The starting design is a 74-residue minibinder that lays its strands across a loop-rich face of its target, a bacterial DNA primase/polymerase bifunctional N-terminal domain-containing protein.

Target sequence: MKSFLLNRNNKPIVLWGLIPQGTFFEGKIPEDYRLAVAPSSNMIVIDVDVKDNKNGFNHIPEPLLIELNNTFNYQTKSGGRHYWLVYTGDKTLLNRATKYGIDLRIGHKGNNCGGYVKYYHDKDIRECIHLINDSSSQLNKWIETLFT

Starting binder: DRAFDPSPFRVDDDNRVVPVDPASVDALGRPDERPISVVAFRSSPTTTGFLVLARSIADPDYVAVRFVEVPRER

Here is the predicted structure of the unmutated complex.
Amino acid sequence: MKSFLLNRNNKPIVLWGLIPQGTFFEGKIPEDYRLAVAPSSNMIVIDVDVKDNKNGFNHIPEPLLIELNNTFNYQTKSGGRHYWLVYTGDKTLLNRATKYGIDLRIGHKGNNCGGYVKYYHDKDIRECIHLINDSSSQLNKWIETLFT
Amino acid sequence: DRAFDPSPFRVDDDNRVVPVDPASVDALGRPDERPISVVAFRSSPTTTGFLVLARSIADPDYVAVRFVEVPRER
């Protein structure tokens, strides 16, 4: 896992692919800059988007959406959500977008270039510790249909 | 030997990680910081990982991302 800044245009301010694993941001965050987190090797983020005439929630079976709502998640600025999971499957997943407004961000695995997400914490400063769940076998099948 | 770890944290009915002892949360950060977001996950078969976003008490514009690993119960 590693963290760095995005500028006001949502672009990394450093060559983030070259940052060693275990390097975490510390410092002042300039106005309109954002924190970004690249997941660990077994961690994934499902990015559900609700813009540009897309609603990714319409493409998630309700039992799986209930599971997603039970892991660490938060709303994005555009009204979508990020869902964090520890992936328990055995497939090589692709860091990519779909036409349905559901994107996957994966951790680095070997030579695979992973992805990162904007890290939005709850603006209510609560001392609640959130849990990132392990993905279920049913959720894995759905993920693997979209991202293998 | 069996792994024995009376975990300083437990999972509540809302799927949130809560400390068994309130002081255990303070151990996740430095004394001059306030954690503003803490996320727990299985970081290995034997460890729980904590991703901590902390803010300096002296300078609210200064933030730090920290990663802490704790041995897990068997």

Binder strands 2 and 3 pair with the target backbone between Ile129 and Ile132, while strand 5 pairs with target Phe25 and Gly27. Binder Val39, Phe41 and Leu51 cover hydrophobic target side chains. All structures and outcomes here are computed predictions, untested by experiment. Each round mutates the baseline, the best design so far, and only improvements carry forward.

## Round 1

Is F41W predicted to improve on the starting design?

Result: Yes, an improvement, and it is kept. On strand 3, tryptophan retains phenylalanine's contacts with target Met1, Met43 and Ile132 and also reaches Val86. The larger ring probably fills this hydrophobic patch better.

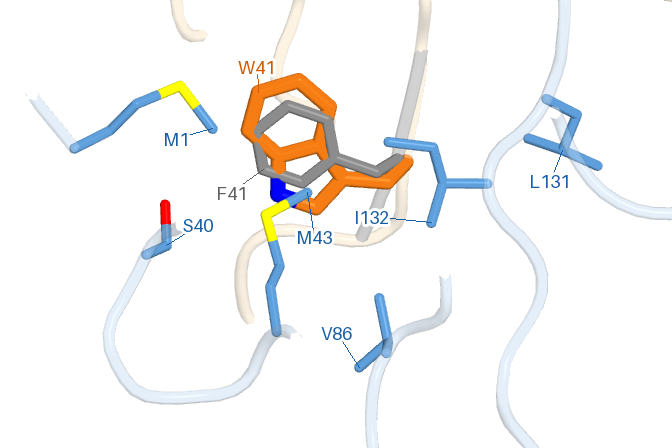
F41W near target Met1, Met43, Val86 and Ile132, with the old side chain gray, the new one orange and target residues blue. These views use one predicted model apiece and draw its polar contacts as dashes; some don't hold up in repeat predictions, and the text doesn't count them.

## Round 2

Verdict on I36V with A38 replacing valine (V38A)?

Result: Predicted beneficial, and both join the baseline. On strand 3, Ile36 only grazes the target, whereas Val36 pairs with the backbone of target Ile125. Ala38 gives up a backbone bond to target His130 but touches Ile125 as well as Ile129, and binder Asp26 gains a salt bridge to target Arg126. Smaller side chains may let the strand settle closer, though neither mutation is tested alone.

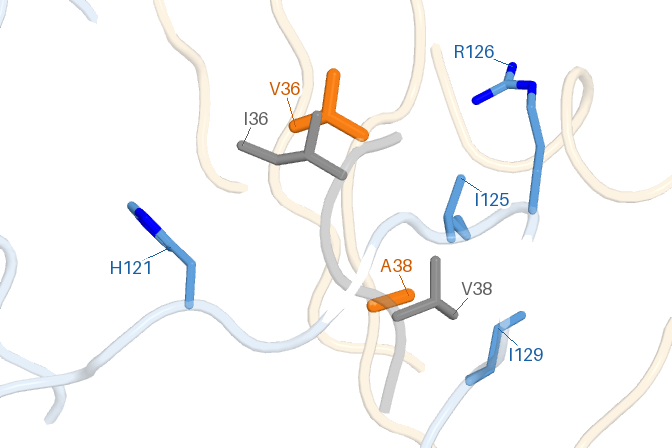
V38A and I36V beside target His121, Ile125, Arg126 and Ile129.

## Round 3

What verdict would you give A64L with F67L?

Result: Unfavourable; predicted binding goes down. These strand 5 positions still touch target Glu26 and Phe24, respectively. Elsewhere, binder Asn15 loses its hydrogen bonds to target Asn70 and Asn133, which the local contacts do not explain.

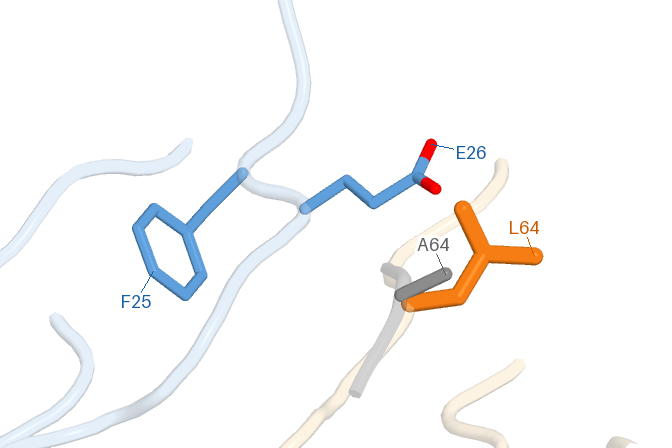
A64L beside target Phe25 and Glu26.

## Round 4

Is F67M predicted to improve on the baseline?

Result: No, roughly equal. Methionine rests against target Phe24 as phenylalanine does, suggesting that this contact needs no aromatic ring from the binder.

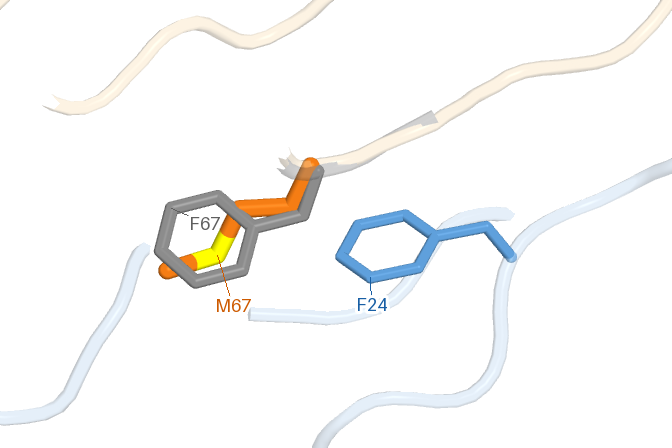
F67M beside target Phe24.

## Round 5

Verdict on S7L, V36I, A38S and F50Y together?

Result: Predicted strongly detrimental. The binder shifts, Ile36 loses the backbone bond to target Ile125, and Ser38 trades packing on Ile125 and Ile129 for a hydrogen bond to target His130. On strand 4, Tyr50 loses phenylalanine's contact with target Ile129, while loop position 7 has no stable contact either way. Hydroxyl groups may suit these isoleucines poorly, but no single cause is isolated.

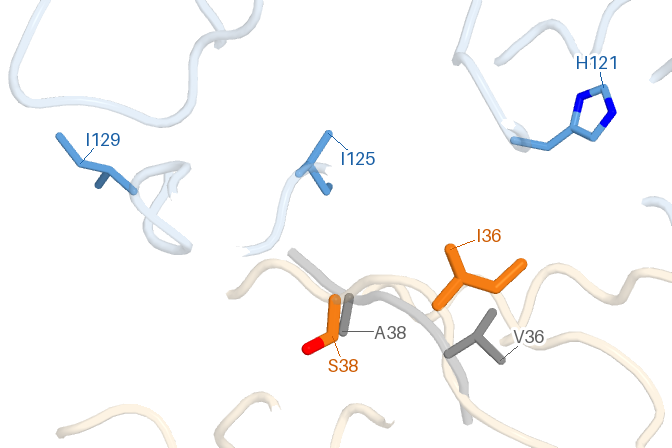
A38S and V36I near target His121, Ile125 and Ile129.

## Round 6

What verdict would you give R16Q, L28A, V63P and V65S?

Result: Unfavourable; predicted binding falls. Strand 5 slips along the target: position 63 pairs with Ile29 instead of Gly27, and position 65 with Gly27 instead of Phe25. Proline's missing amide hydrogen and serine's polarity may both contribute. Binder Gln16 also loses arginine's packing on target Cys128 and His130, and Ala28, in the helix, loses a faint contact with target Ile125.

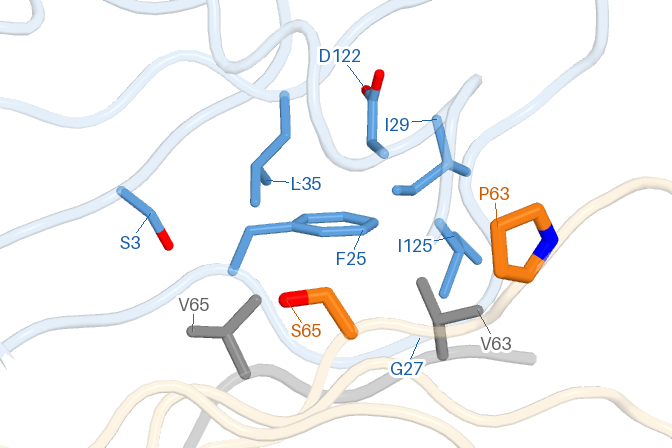
V65S and V63P near target Phe25, Gly27, Ile29 and Leu35.

## Round 7

Are R16Y, D61E, Y62R and F67A together predicted to improve on the baseline?

Result: Yes, an improvement, and all are kept. In the binder loop, Glu61 adds a salt bridge to target Lys28, while Arg62 leaves target Glu26 and lies against Gly27 and Lys28. Tyr16 still touches target Cys128 and His130, and Ala67 still touches Phe24. Binder Asn15 gains hydrogen bonds to the backbone of target Leu131. These new bonds may explain the gain, but the credit belongs to the whole set.

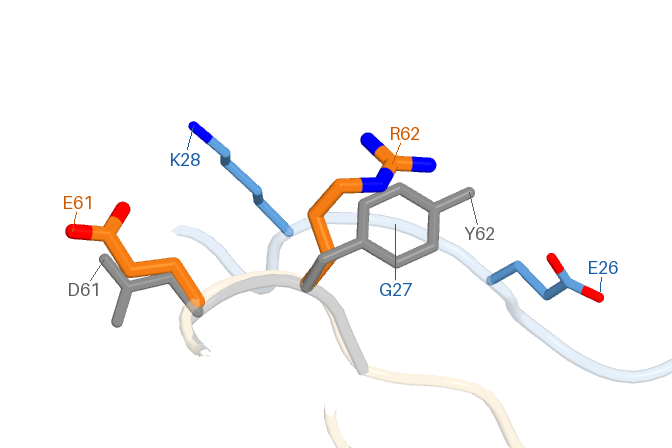
Y62R and D61E beside target Glu26, Gly27 and Lys28.

## Round 8

Verdict on V39A?

Result: Predicted neutral. This strand 3 residue keeps its contact with target Phe72 and loses Ile132, perhaps at little cost because binder Trp41 still covers that isoleucine.

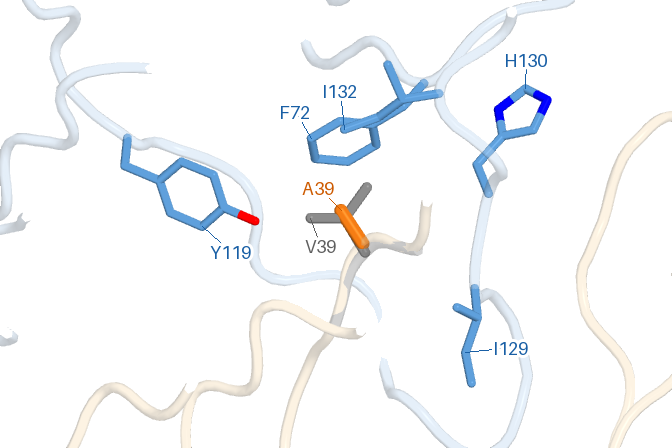
V39A near target Phe72, Tyr119 and Ile132.

## Round 9

What verdict would you give V11W, Y16L, R34W and W41F?

Result: Very unfavourable; predicted binding drops sharply. On strand 1, Trp11 loses valine's contact with target Leu131. Leu16 moves from target Cys128 and His130 onto Leu131, and binder Asn15 loses its bonds to target Asn70 and Leu131. Trp34 removes a positive charge near target Arg126 but finds no partner, while Phe41 touches the same residues as tryptophan. Disturbance of strands 1 and 2 probably adds to the cost of undoing round 1.

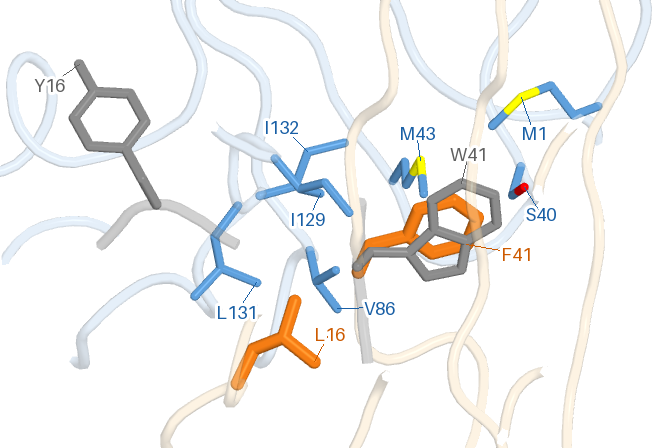
W41F and Y16L near target Met1, Met43, Leu131 and Ile132.

## Round 10

Is D1G predicted to improve on the baseline?

Result: No, roughly equal. The binder's first residue makes no lasting contact with the target in either form.

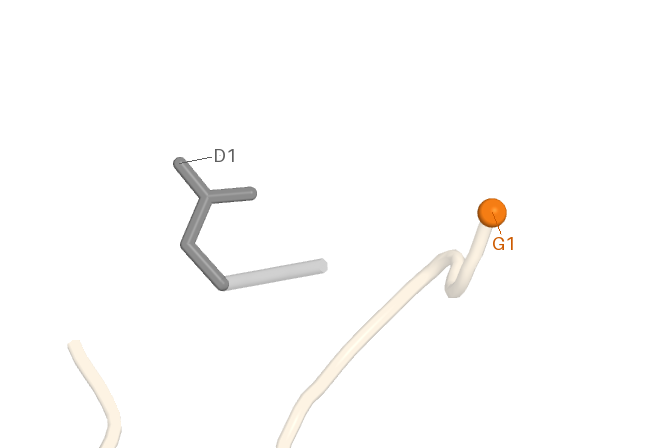
D1G, with the old binder overlaid on the new pose and no target residue near enough to draw.

## Round 11

Verdict on W41I?

Result: Predicted strongly detrimental. The binder can no longer be placed reliably, so its new contacts are unknown. Isoleucine is hydrophobic too, but probably cannot span target Met1, Met43 and Ile132 as a broad ring does.

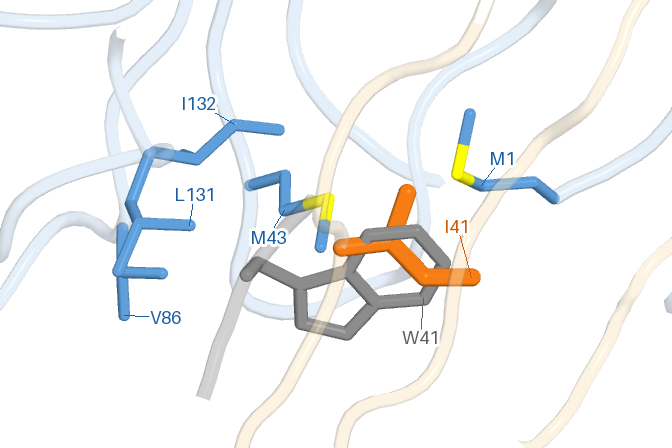
W41I near target Met1, Met43, Val86 and Ile132.

## Round 12

What verdict would you give V17I with R42K?

Result: Unfavourable; predicted binding goes down. On strand 2, Ile17 keeps valine's contacts with target Ile129 and Leu131, while Lys42 on strand 3 loses a glancing contact with Leu131. Binder Asn15 loses its bonds to that leucine's backbone, possibly reflecting a small displacement of strand 2.

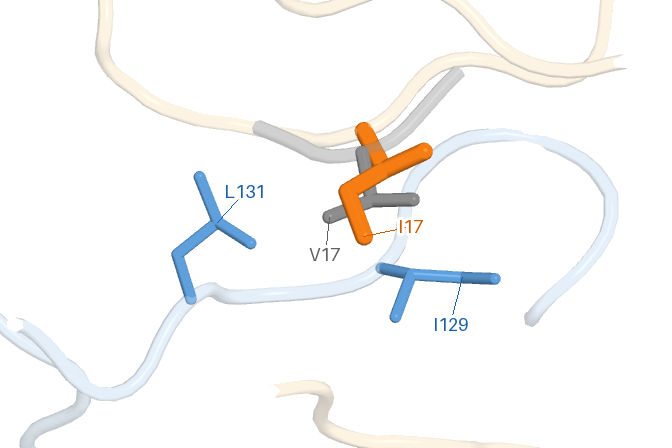
V17I beside target Ile129 and Leu131.

## Round 13

Is E61D predicted to improve on the baseline?

Result: No, roughly equal. The shorter aspartate still touches target Lys28 but loses the salt bridge, and binder Arg62 comes off that lysine. The bridge alone therefore seems unlikely to explain round 7.

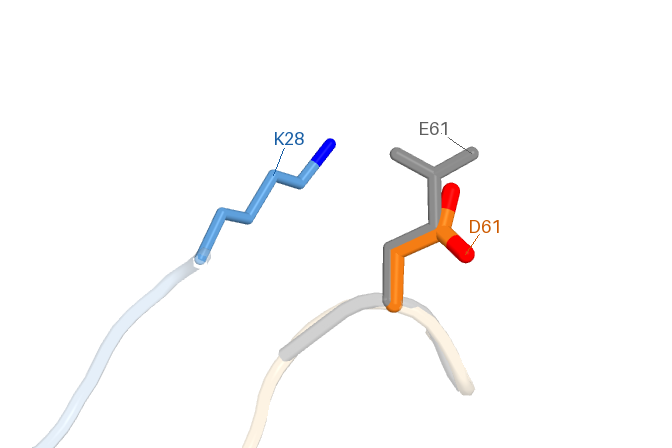
E61D beside target Lys28.

## Round 14

Verdict on S37D with L51I?

Result: Predicted strongly detrimental. On strand 3, Asp37 replaces serine's faint contacts with a hydrogen bond to target Tyr119, but binder Pro35 and Ala38 lose their bonds to target Arg126 and His121. On strand 4, Ile51 keeps target Met1 and Phe24 but no longer reaches Val37. Either a partly buried charge or poorer hydrophobic packing could be responsible.

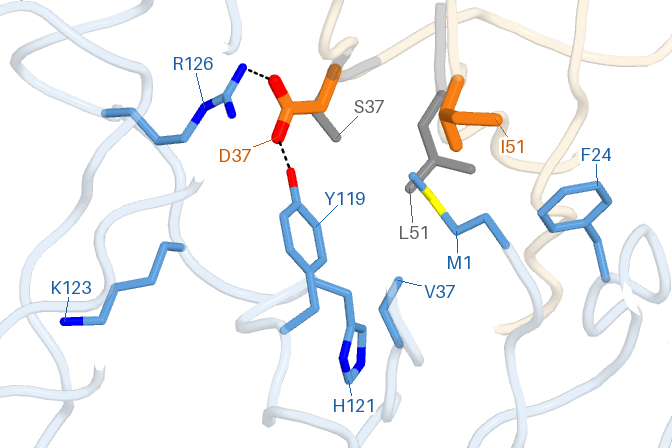
L51I and S37D near target Met1, Phe24, Val37, Tyr119 and His121.

## Round 15

What verdict would you give Y16T with V63I?

Result: Unfavourable; predicted binding falls. Ile63 preserves valine's contacts with target Phe25, Gly27 and Ile29. Thr16 holds target Cys128 but loses His130, and binder Asn15 and Val17 lose interactions with target Leu131. This points toward strand 2, although the mutations are not separated.

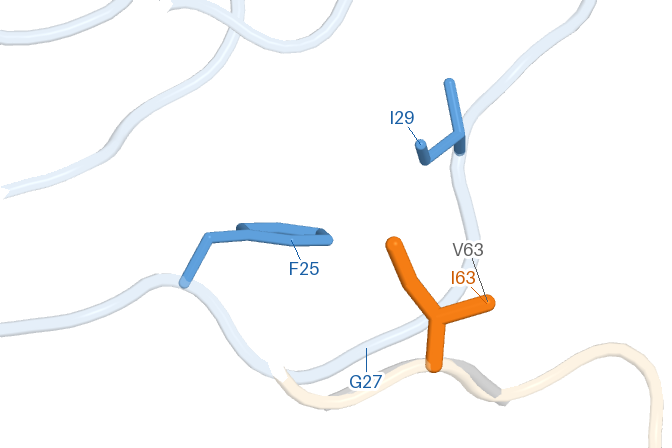
V63I beside target Phe25, Gly27 and Ile29.

## Round 16

Is N15K with A38Y predicted to improve on the baseline?

Result: No, a large step backward, and no trustworthy placement emerges. Lysine probably cannot reproduce asparagine's hydrogen bonds to target Asn70, Leu131 and Asn133. Tyrosine may also be too large for alanine's space against target Ile125 and Ile129.

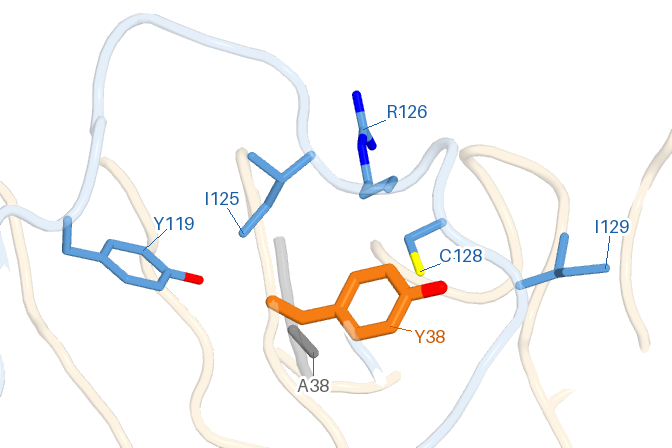
A38Y near target Tyr119, Ile125 and Ile129.

## Round 17

Verdict on Y16V, V36N, V39I and R62K together?

Result: Predicted detrimental. Val16 loses target His130, Lys62 loses target Gly27, and binder Asn15 drops a bond to target Leu131. Asn36 keeps the backbone pairing with target Ile125, and Ile39 adds target His121. The added packing apparently fails to offset the losses.

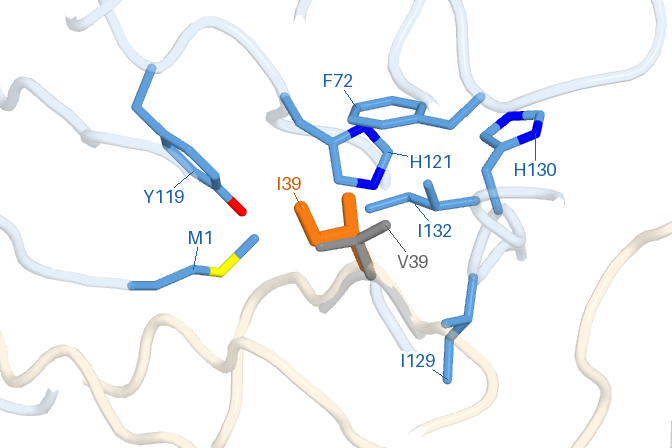
V39I near target Phe72, His121 and Ile132.

## The final design

The best design is the baseline from round 7, carrying R16Y, I36V, V38A, F41W, D61E, Y62R and F67A. It is predicted to bind far better than the start, with a confidently modelled interface.

Final binder: DRAFDPSPFRVDDDNYVVPVDPASVDALGRPDERPVSAVAWRSSPTTTGFLVLARSIADPERVAVRAVEVPRER

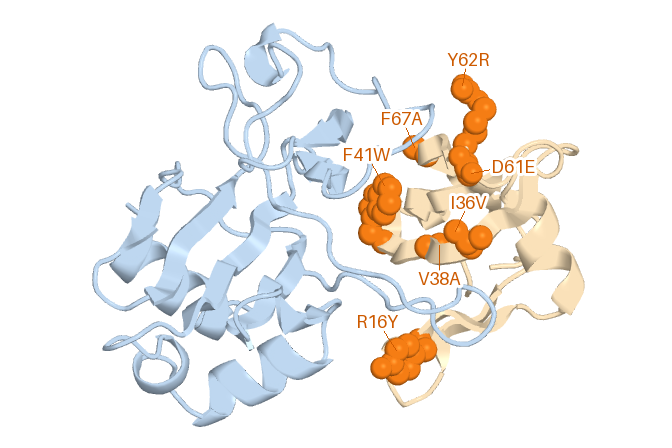
The final complex, with the target pale blue, the binder pale orange and the mutated side chains as orange spheres.

What does this target want from a binder?

The predictions favour backbone pairing with two target stretches, Phe25 to Gly27 and Ile125 to Ile132, backed by hydrophobic packing. Binder position 41 does best with a large aromatic side chain: tryptophan beats phenylalanine, and isoleucine fares much worse. Valine at 36 with alanine at 38 suits the surface around target Ile125 and Ile129.

On strand 2, the favoured arrangement is Asn15, a side chain at 16 that reaches target His130, such as tyrosine, and Val17. Weaker designs repeatedly lose hydrogen bonds from Asn15. The best design also retains hydrophobic Phe50, Leu51, Val63 and Val65, while binder positions 1, 39, 61 and 67 tolerate some change.

On the evidence of combined mutations, the predictions argue against bulky or polar residues at 38, lysine at 15, aspartate at 37 with isoleucine at 51, and proline with serine in strand 5.